The starting design was an antibody Fv against an ArsR family transcriptional regulator from Chryseolinea. Every structure and binding effect described here was predicted by computation, and none was measured.

Target sequence: MNFENLITNDRRRKIFDAVMSQPGPFTIKQILSSAPDEGFNYYMVRELLQALTYRGFLTEESIRTNKAKGGRPTTLYILSKASR

Starting design: VH: DVQLQESGPSLVKPSQTLSLTCSVTGDSITNYGWSWIRKFPGNRLEYMGYVTDTGNTYYNPSLKSRISITRDTSKNQYYLDLNSVTTEDTATYYCANDSYQYWGQGTLVTVSA VL: DIVLTQSPATLSVTPGNSVSLSCRASQSVDDKLHWYQQKSHESPRLLIKFADIKLSGIPSRFSGSGSGTDFTLSINSVETEDFGMYFCQQDNIRSRTFGGGTKLEIK

Backbone model:
């Protein structure tokens, strides 16, 4: 499945490259932190990760790292072996 | 080296439409989403709305009936139209990208009869 | 809308002393809370995004912490160039709002 239609500009391509460079499981915040000056937009990163997950390039796992009551679980993204 | 510059009138009469332009240099506007923010007298900041890198718009609900944000990718510009202004719309208007790392210098717009 | 309440409204400090600026959200924003500095006659400058991610070029004396509803910007050993307005901003998918600001001024 081709997702080149989601990489419509240079910033989306940089987000994709950052995702593919991850050495292991990662969160959206880890992508944002990896290039703090690139100006990655949270929702653009989330959109790309959701599209990659839908197409089988990533899998998702919910983890609870927030100790505050009522906080949402954190999504951990994992590159599929086939996408490596 | 992305640079933003607001331009437009500094004085607008009540009931008119406030129209501002943000001119972007150093990169294509299709690489980012773009926002309008304003600062009222007394240092209160208000987020007005944005246009995404794919052209979709989202507006502050308090402005939804009066605001329009558009872009022209051939001119590398995006625009604010705020209809039916009152003196309460007097503010310094800023354009910024969707990560708020790049801001224009701001332009003061006074609404006065 | 999510209301951000910044306190104190004004903070007077002698250079060299440390300060903490508070931002409290009316409901959880997780870690989608950003801090800006705005000096007189300048545009806002993003200091910290997502509660604790500092941009390059921001001095080490600045740090952010918090999650959920309670957030803090800390400035260790305030310098004269640090005086000005500080704003928090939340970036929820349905709304984006700013706090009322804290004015940091010389004592």
């Amino acid at each position: 499945m081709n997702f080149e239609n989601l990489i419509t500009n240079d910033r989306r391509r940089k987000i994709f490259d950052a995702v593919m460079s991850q050495p292991g499981p990662f969160t959206i915040k880890q992508i944002l932190s990896s290039a703090p000056d690139e100006g990655f937009n949270y929702y653009m990163v989330r959109e790309l990760l959701q599209a990659l997950t839908y197409r089988g390039f990533l899998t998702e796992e919910s983890i609870r790292t927030n100790k505050a009551k009522g906080g949402r679980p954190t999504t951990l993204y994992i590159l599929s072996k086939a996408s490596r | 080296d992305v640079q933003l510059q607001e331009s437009g009138p500094s004085l607008v009469k009540p009931s008119q439409t406030l129209s501002l332009t943000c001119s972007v240099t150093g990169d294509s506007i299709t690489n980012y989403g773009w926002s309008w923010i304003r600062k009222f007298p007394g240092n209160r900041l208000e987020y007005m709305g944005y246009v995404t890198d794919t052209g979709n718009t989202y507006y502050n609900p308090s402005l939804k009936s009066r605001i329009s944000i558009t872009r022209d990718t051939s001119k590398n510009q995006y625009y604010l139209d705020l209809n039916s202004v009152t003196t309460e719309d007097t503010a310094t208007y800023y354009c910024a990208n969707d990560s708020y790392q790049y801001w224009g210098q701001g332009t003061l717009v006074t609404v006065s009869a | 809308d999510i209301v951000l309440t910044q306190s104190p409204a004004t903070l007077s400090v002698t250079p060299g002393n440390s300060v903490s600026l508070s931002c409290r959200a009316s409901q959880s924003v997780d870690d989608k809370l950003h801090w800006y500095q705005q000096k007189s006659h300048e545009s806002p400058r993003l200091l910290i995004k997502f509660a604790d991610i500092k941009l390059s070029g921001i001095p080490s004396r600045f740090s952010g912490s918090g999650s959920g509803t309670d957030f803090t910007l800390s400035i260790n050993s305030v310098e004269t160039e640090d005086f000005g307005m500080y704003f928090c901003q939340q970036d929820n998918i349905r709304s984006r709002t700013f706090g009322g600001g804290t004015k940091l001024e010389i004592k």

Binder residues carry H: or L: for the heavy or light chain, numbered sequentially along each, and target residues have no prefix. The heavy chain lay against N9 to R12 and reached the loop around G39 and N41. The light chain covered the helical face from K29 to D37, along with Y42, Y43 and R72. This design was the first baseline, the best so far against which a step was judged.

## Step 1: L:D31E

In CDR-L1, L:D31 formed a salt bridge with K29. The swap to glutamate was predicted to be beneficial. L:E31 kept the bridge and also lay against the lysine, probably helped by its extra methylene. It entered the baseline.

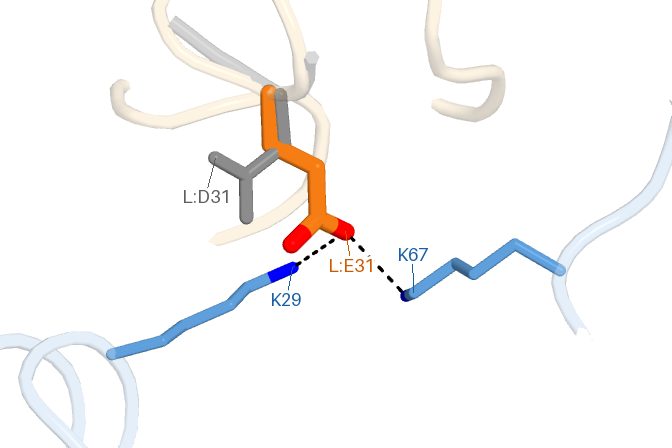
L:D31E near K29 and K67, with the old side chain gray, the new one orange and target residues blue. The close-ups each come from a single predicted structure, whose polar contacts are dashed; the text follows the consensus of the predictions, so the two can differ.

## Step 2: H:D53S

H:D53, in CDR-H2, was hydrogen-bonded to N9. With serine there, the design scored far below the baseline. H:S53 held no lasting contact, and H:N31 eased away from D10. Serine, short and uncharged, seemed a poor substitute for a carboxylate near R12.

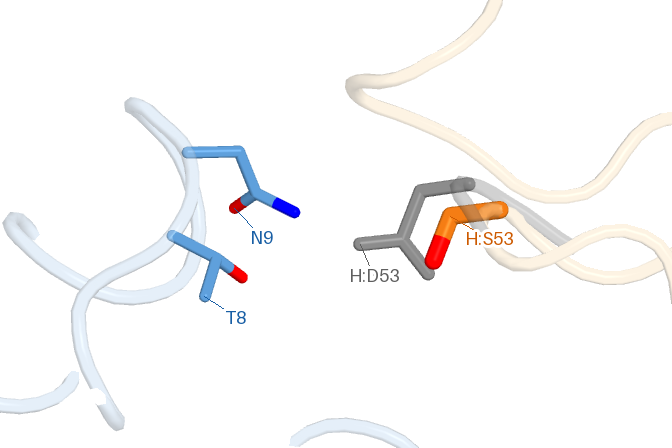
H:D53S beside T8 and N9.

## Step 3: H:D98N

H:D98 of CDR-H3 made a backbone hydrogen bond with N41. Its amide counterpart came out behind in the prediction. H:N98 only grazed N41, and H:Q101 lost its bond to G39. Since the two side chains are similar in shape, the missing charge may have unsettled the loop.

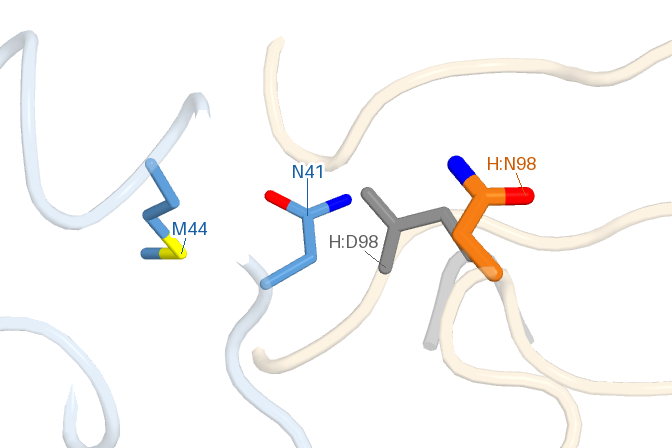
H:D98N with N41 and M44.

## Step 4: L:I93L

In CDR-L3, L:I93 shared a backbone hydrogen bond with Y43. Leucine was predicted to be neutral. The bond survived, as expected of a main-chain contact, while L:D30 traded its salt bridge with R72 for a bond to that residue's backbone. The baseline kept isoleucine.

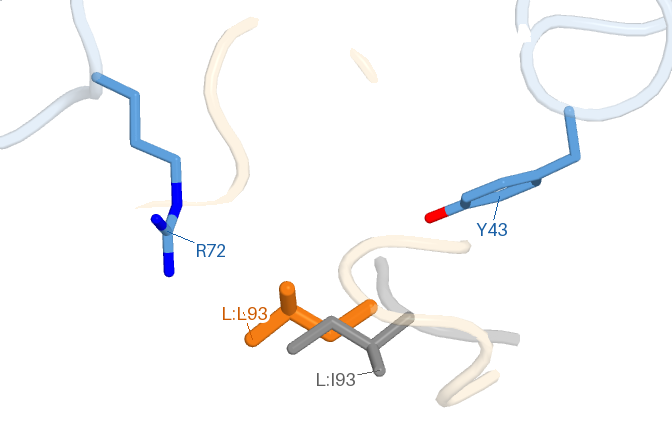
L:I93L with Y43 and R72.

## Step 5: L:L55R

L:L55, in CDR-L2, merely brushed P36 and D37. Arginine scored level with the baseline and was not kept. It stayed just as peripheral and formed no salt bridge with D37, which may explain why the added charge mattered so little.

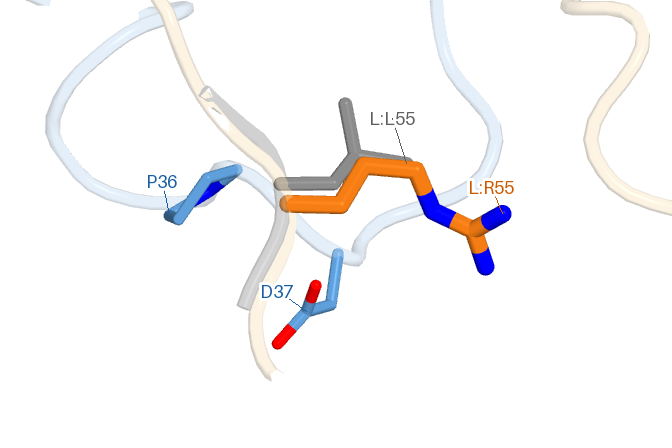
L:L55R beside P36 and D37.

## Step 6: H:Q101N and L:R94H

H:Q101 of CDR-H3 hydrogen-bonded to the backbones of D37 and G39, while L:R94 of CDR-L3 skimmed Y43. Together the swaps left predicted binding about unchanged, and neither was retained. The shorter H:N101 lost both bonds, and L:H94 made no stable contact. Those bonds appeared dispensable, unless one swap offset the other.

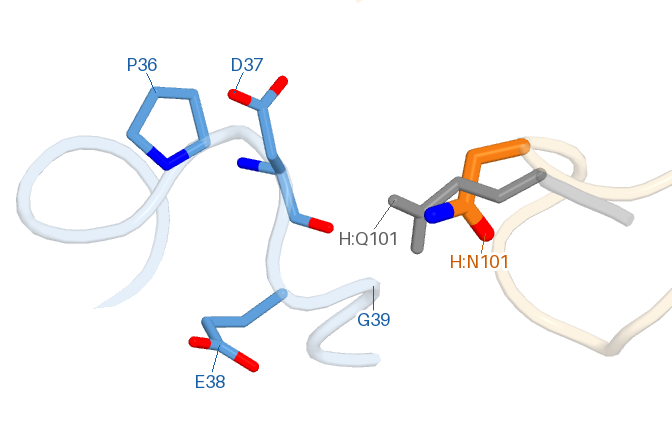
H:Q101N against P36 through G39.

## Step 7: H:Y32W

H:Y32, in CDR-H1, rested against R11 and hydrogen-bonded to it. Tryptophan was predicted to strengthen binding. H:W32 gave up the hydrogen bond but spanned R11 and G39, and H:N31 also settled against R11. The broader ring probably covered this surface better, as aromatic faces suit both arginine and exposed glycine. The swap was carried forward.

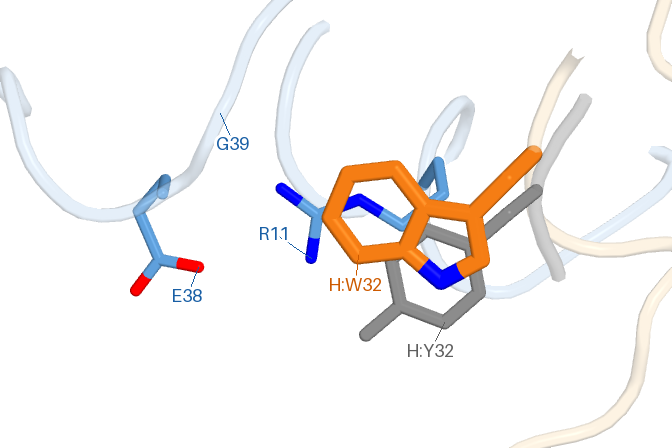
H:Y32W with R11, E38 and G39.

## Step 8: H:D53F and L:F50H

H:D53 now bonded to N9, paired with R12 and touched M44. L:F50, in CDR-L2, lay against L32 and Y42, with a backbone hydrogen bond to K29. The double swap was predicted to be strongly deleterious. No reliable binding arrangement emerged, so new contacts could not be read. Either losing the acid or putting a more polar ring on a hydrophobic patch could have been responsible.

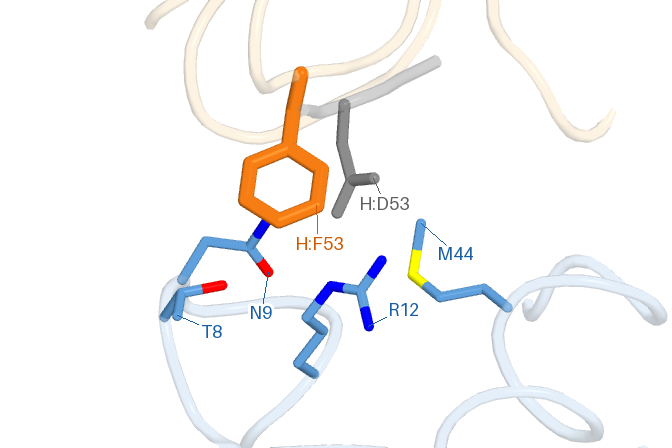
H:D53F laid onto the earlier design's pose, with T8, N9, R12 and M44.

## Step 9: H:Q101Y

H:Q101 still bonded to the backbones of D37 and G39. The tyrosine variant scored below the baseline. H:Y101 bonded to D37 and leaned on it but lost G39, while H:D53 left R12 and M44 and approached the like-charged E47. Given that asparagine had been tolerated in a pair, the likelier problem was bulk shifting the heavy chain.

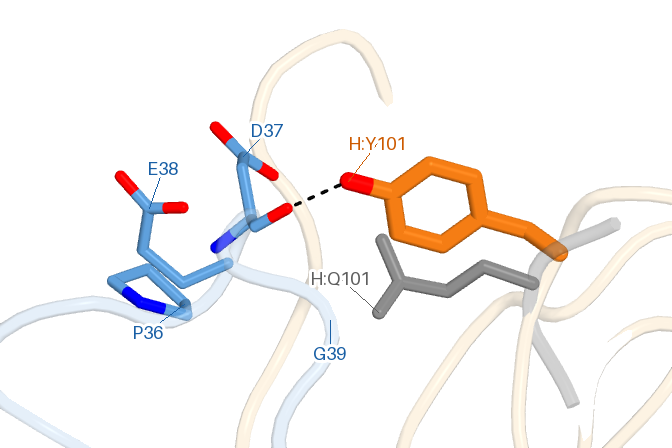
H:Q101Y against P36 through G39.

## Step 10: L:E31L and L:L55N

L:E31 lay along K29 and formed a salt bridge with it, while L:L55 sat at the fringe of P36 and D37. This pair came out far behind in the prediction. L:L31 touched K29 without the charge pairing, L:N55 had no persistent contact, and the heavy chain lost contacts with D37 and G39. The broken bridge was a plausible cause, though neither swap was tested alone.

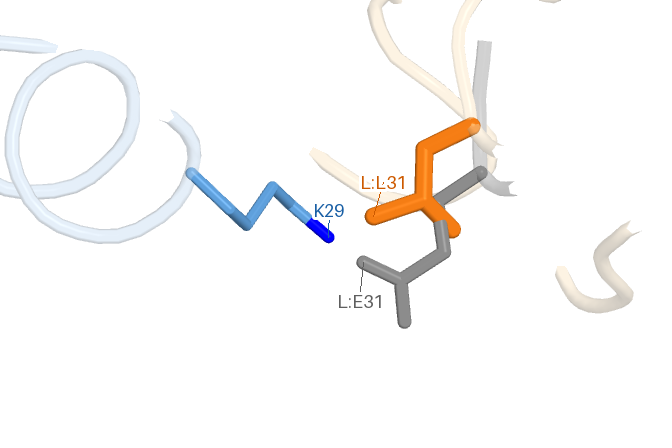
L:E31L beside K29.

## Step 11: L:D91E

L:D91 of CDR-L3 made a backbone hydrogen bond with Y43. Lengthening it to glutamate was neutral in the prediction. L:E91 kept the bond and nestled against Y43, but L:D30 lost its bridge to R72, so gain and loss may have cancelled. Aspartate stayed.

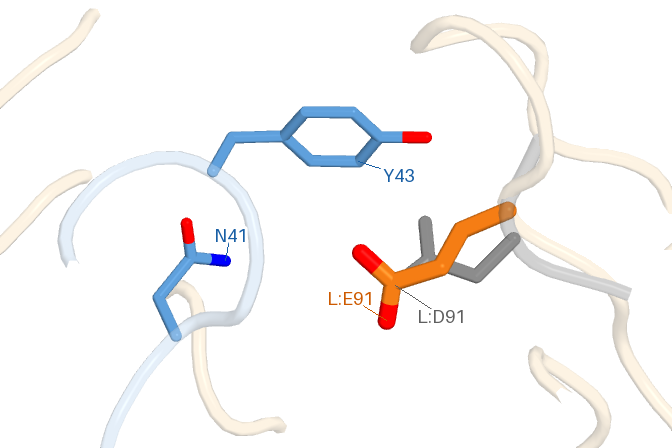
L:D91E with N41 and Y43.

## Step 12: L:D30E and L:I93E

L:D30 of CDR-L1 paired with R72, and L:I93 touched Y43 as well as sharing a backbone bond with it. The two glutamates came out ahead in the prediction. L:E30 preserved the R72 bridge, while L:E93 kept the backbone bond and added a salt bridge to R46. That new pairing offered an explanation, but this step could not divide the credit. Both swaps joined the baseline.

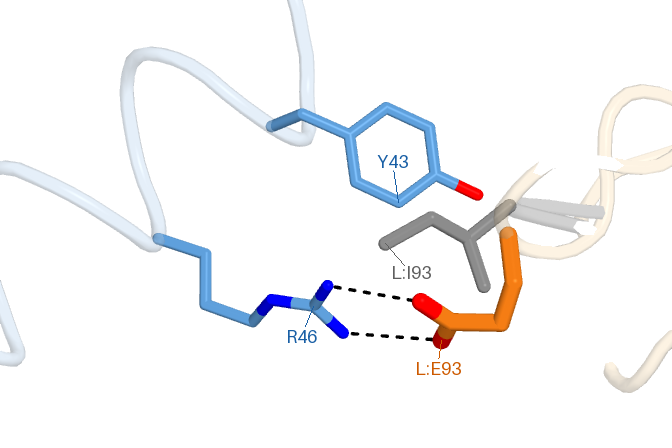
L:I93E with Y43 and R46.

## Step 13: L:E93G

L:E93 held the backbone bond with Y43 and the bridge to R46. Glycine was predicted to weaken binding. Only the backbone bond remained, suggesting that the acidic side chain had contributed, although glycine might also have loosened the loop.

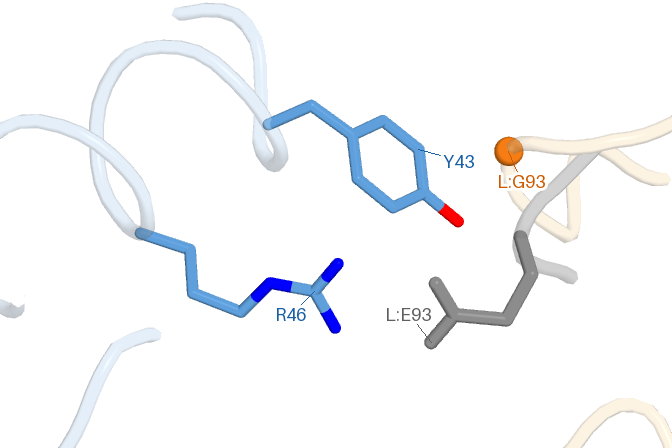
L:E93G with Y43 and R46.

## Step 14: H:D98L

H:D98 sat against N41 and made a backbone hydrogen bond with it. Leucine scored far below the baseline. H:L98 touched N41 and M44 but lost the bond, and the bridge from L:E93 to R46 disappeared. As with asparagine, removing the charge appeared costly, and hydrophobic contact did not compensate.

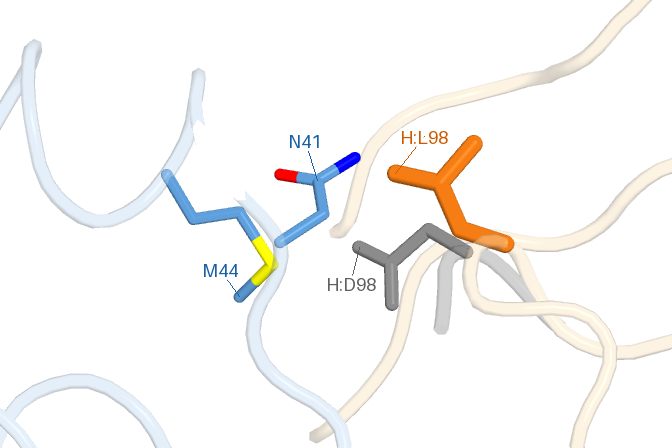
H:D98L with N41 and M44.

## Step 15: L:I53D

L:I53, in CDR-L2, fitted against K29, L32 and S33. Aspartate was predicted to weaken binding sharply. L:D53 gained a salt bridge with K29 and a hydrogen bond to S33, but left L32, while L:E31 and L:F50 lost their polar links to K29. The new acid apparently competed for an already paired lysine and sacrificed nonpolar contact.

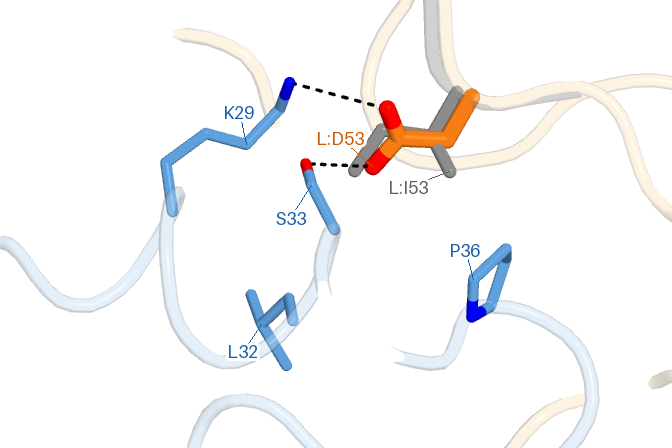
L:I53D with K29, L32, S33 and P36.

## Step 16: L:E93L

L:E93, partner of Y43 and R46, was next changed to leucine. The prediction put this variant behind the baseline. L:L93 retained the backbone bond but not the bridge, and L:R94 moved against Y43, close to the like-charged R46. With glycine and leucine both falling short, the glutamate's charge was the likely asset.

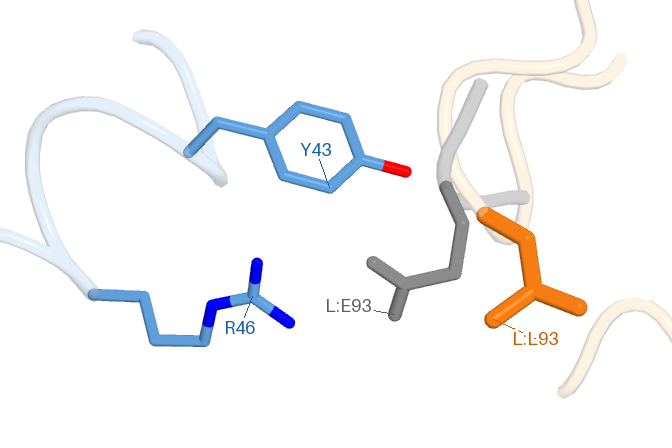
L:E93L with Y43 and R46.

## Step 17: L:I53S

L:I53, lying across K29, L32 and S33, was swapped for serine. The predicted effect was strongly deleterious. L:S53 hardly reached K29 or S33, and framework residue L:K49 no longer rested on P36. Taken with the aspartate result, this suggested a need for hydrophobic bulk.

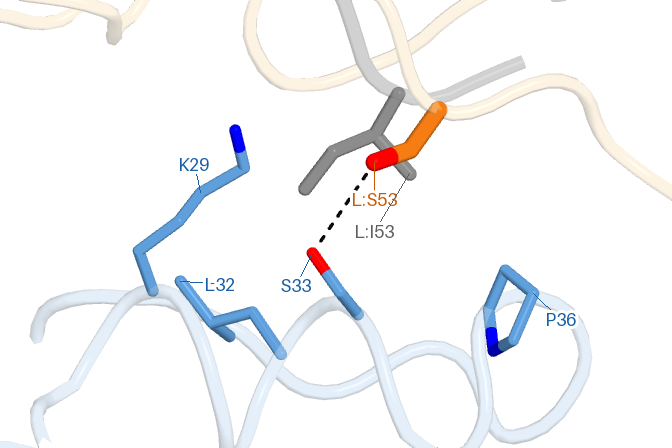
L:I53S with K29, L32, S33 and P36.

## Step 18: L:F50R

L:F50 covered L32 and Y42 and made a backbone bond with K29. Arginine scored far below the baseline. L:R50 kept those contacts, so they alone did not explain the drop, though L:K32 left Y42 and H:D53 lost R12. A positive charge was probably ill suited to a nonpolar patch beside K29.

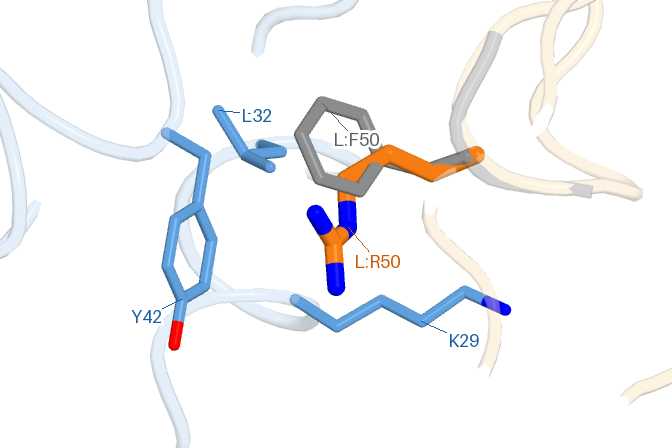
L:F50R with K29, L32 and Y42.

## What the target wants from a binder

The best design was the baseline from step 12, carrying H:Y32W, L:D30E, L:D31E and L:I93E. It scored far above the start, and its interface was predicted with confidence.

Final design: VH: DVQLQESGPSLVKPSQTLSLTCSVTGDSITNWGWSWIRKFPGNRLEYMGYVTDTGNTYYNPSLKSRISITRDTSKNQYYLDLNSVTTEDTATYYCANDSYQYWGQGTLVTVSA VL: DIVLTQSPATLSVTPGNSVSLSCRASQSVEEKLHWYQQKSHESPRLLIKFADIKLSGIPSRFSGSGSGTDFTLSINSVETEDFGMYFCQQDNERSRTFGGGTKLEIK

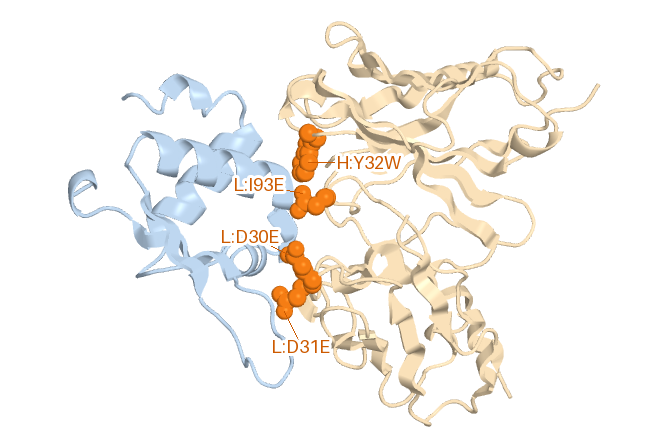
The final complex, with the target pale blue, the binder pale orange and side chains that differ from the start as orange spheres.

The predictions favored acids facing the target's basic residues: glutamate at L:31 for K29, glutamate at L:93 for R46, and aspartate at H:53 by N9 and R12. They also favored aspartate at H:98 beside N41. R72 was paired by either acid at L:30, and that swap was never assessed alone.

Alongside these charges, they favored a broad aromatic at H:32 over R11 and G39, and hydrophobic side chains at L:50 and L:53 around L32. L:55 and L:91 each tolerated a single swap without predicted gain.

The changes to avoid, by the same predictions, were removing the acids at H:53, H:98 or L:93, placing a bulky ring at H:101, and putting polar or charged side chains on the L32 patch, even where they could form a new salt bridge.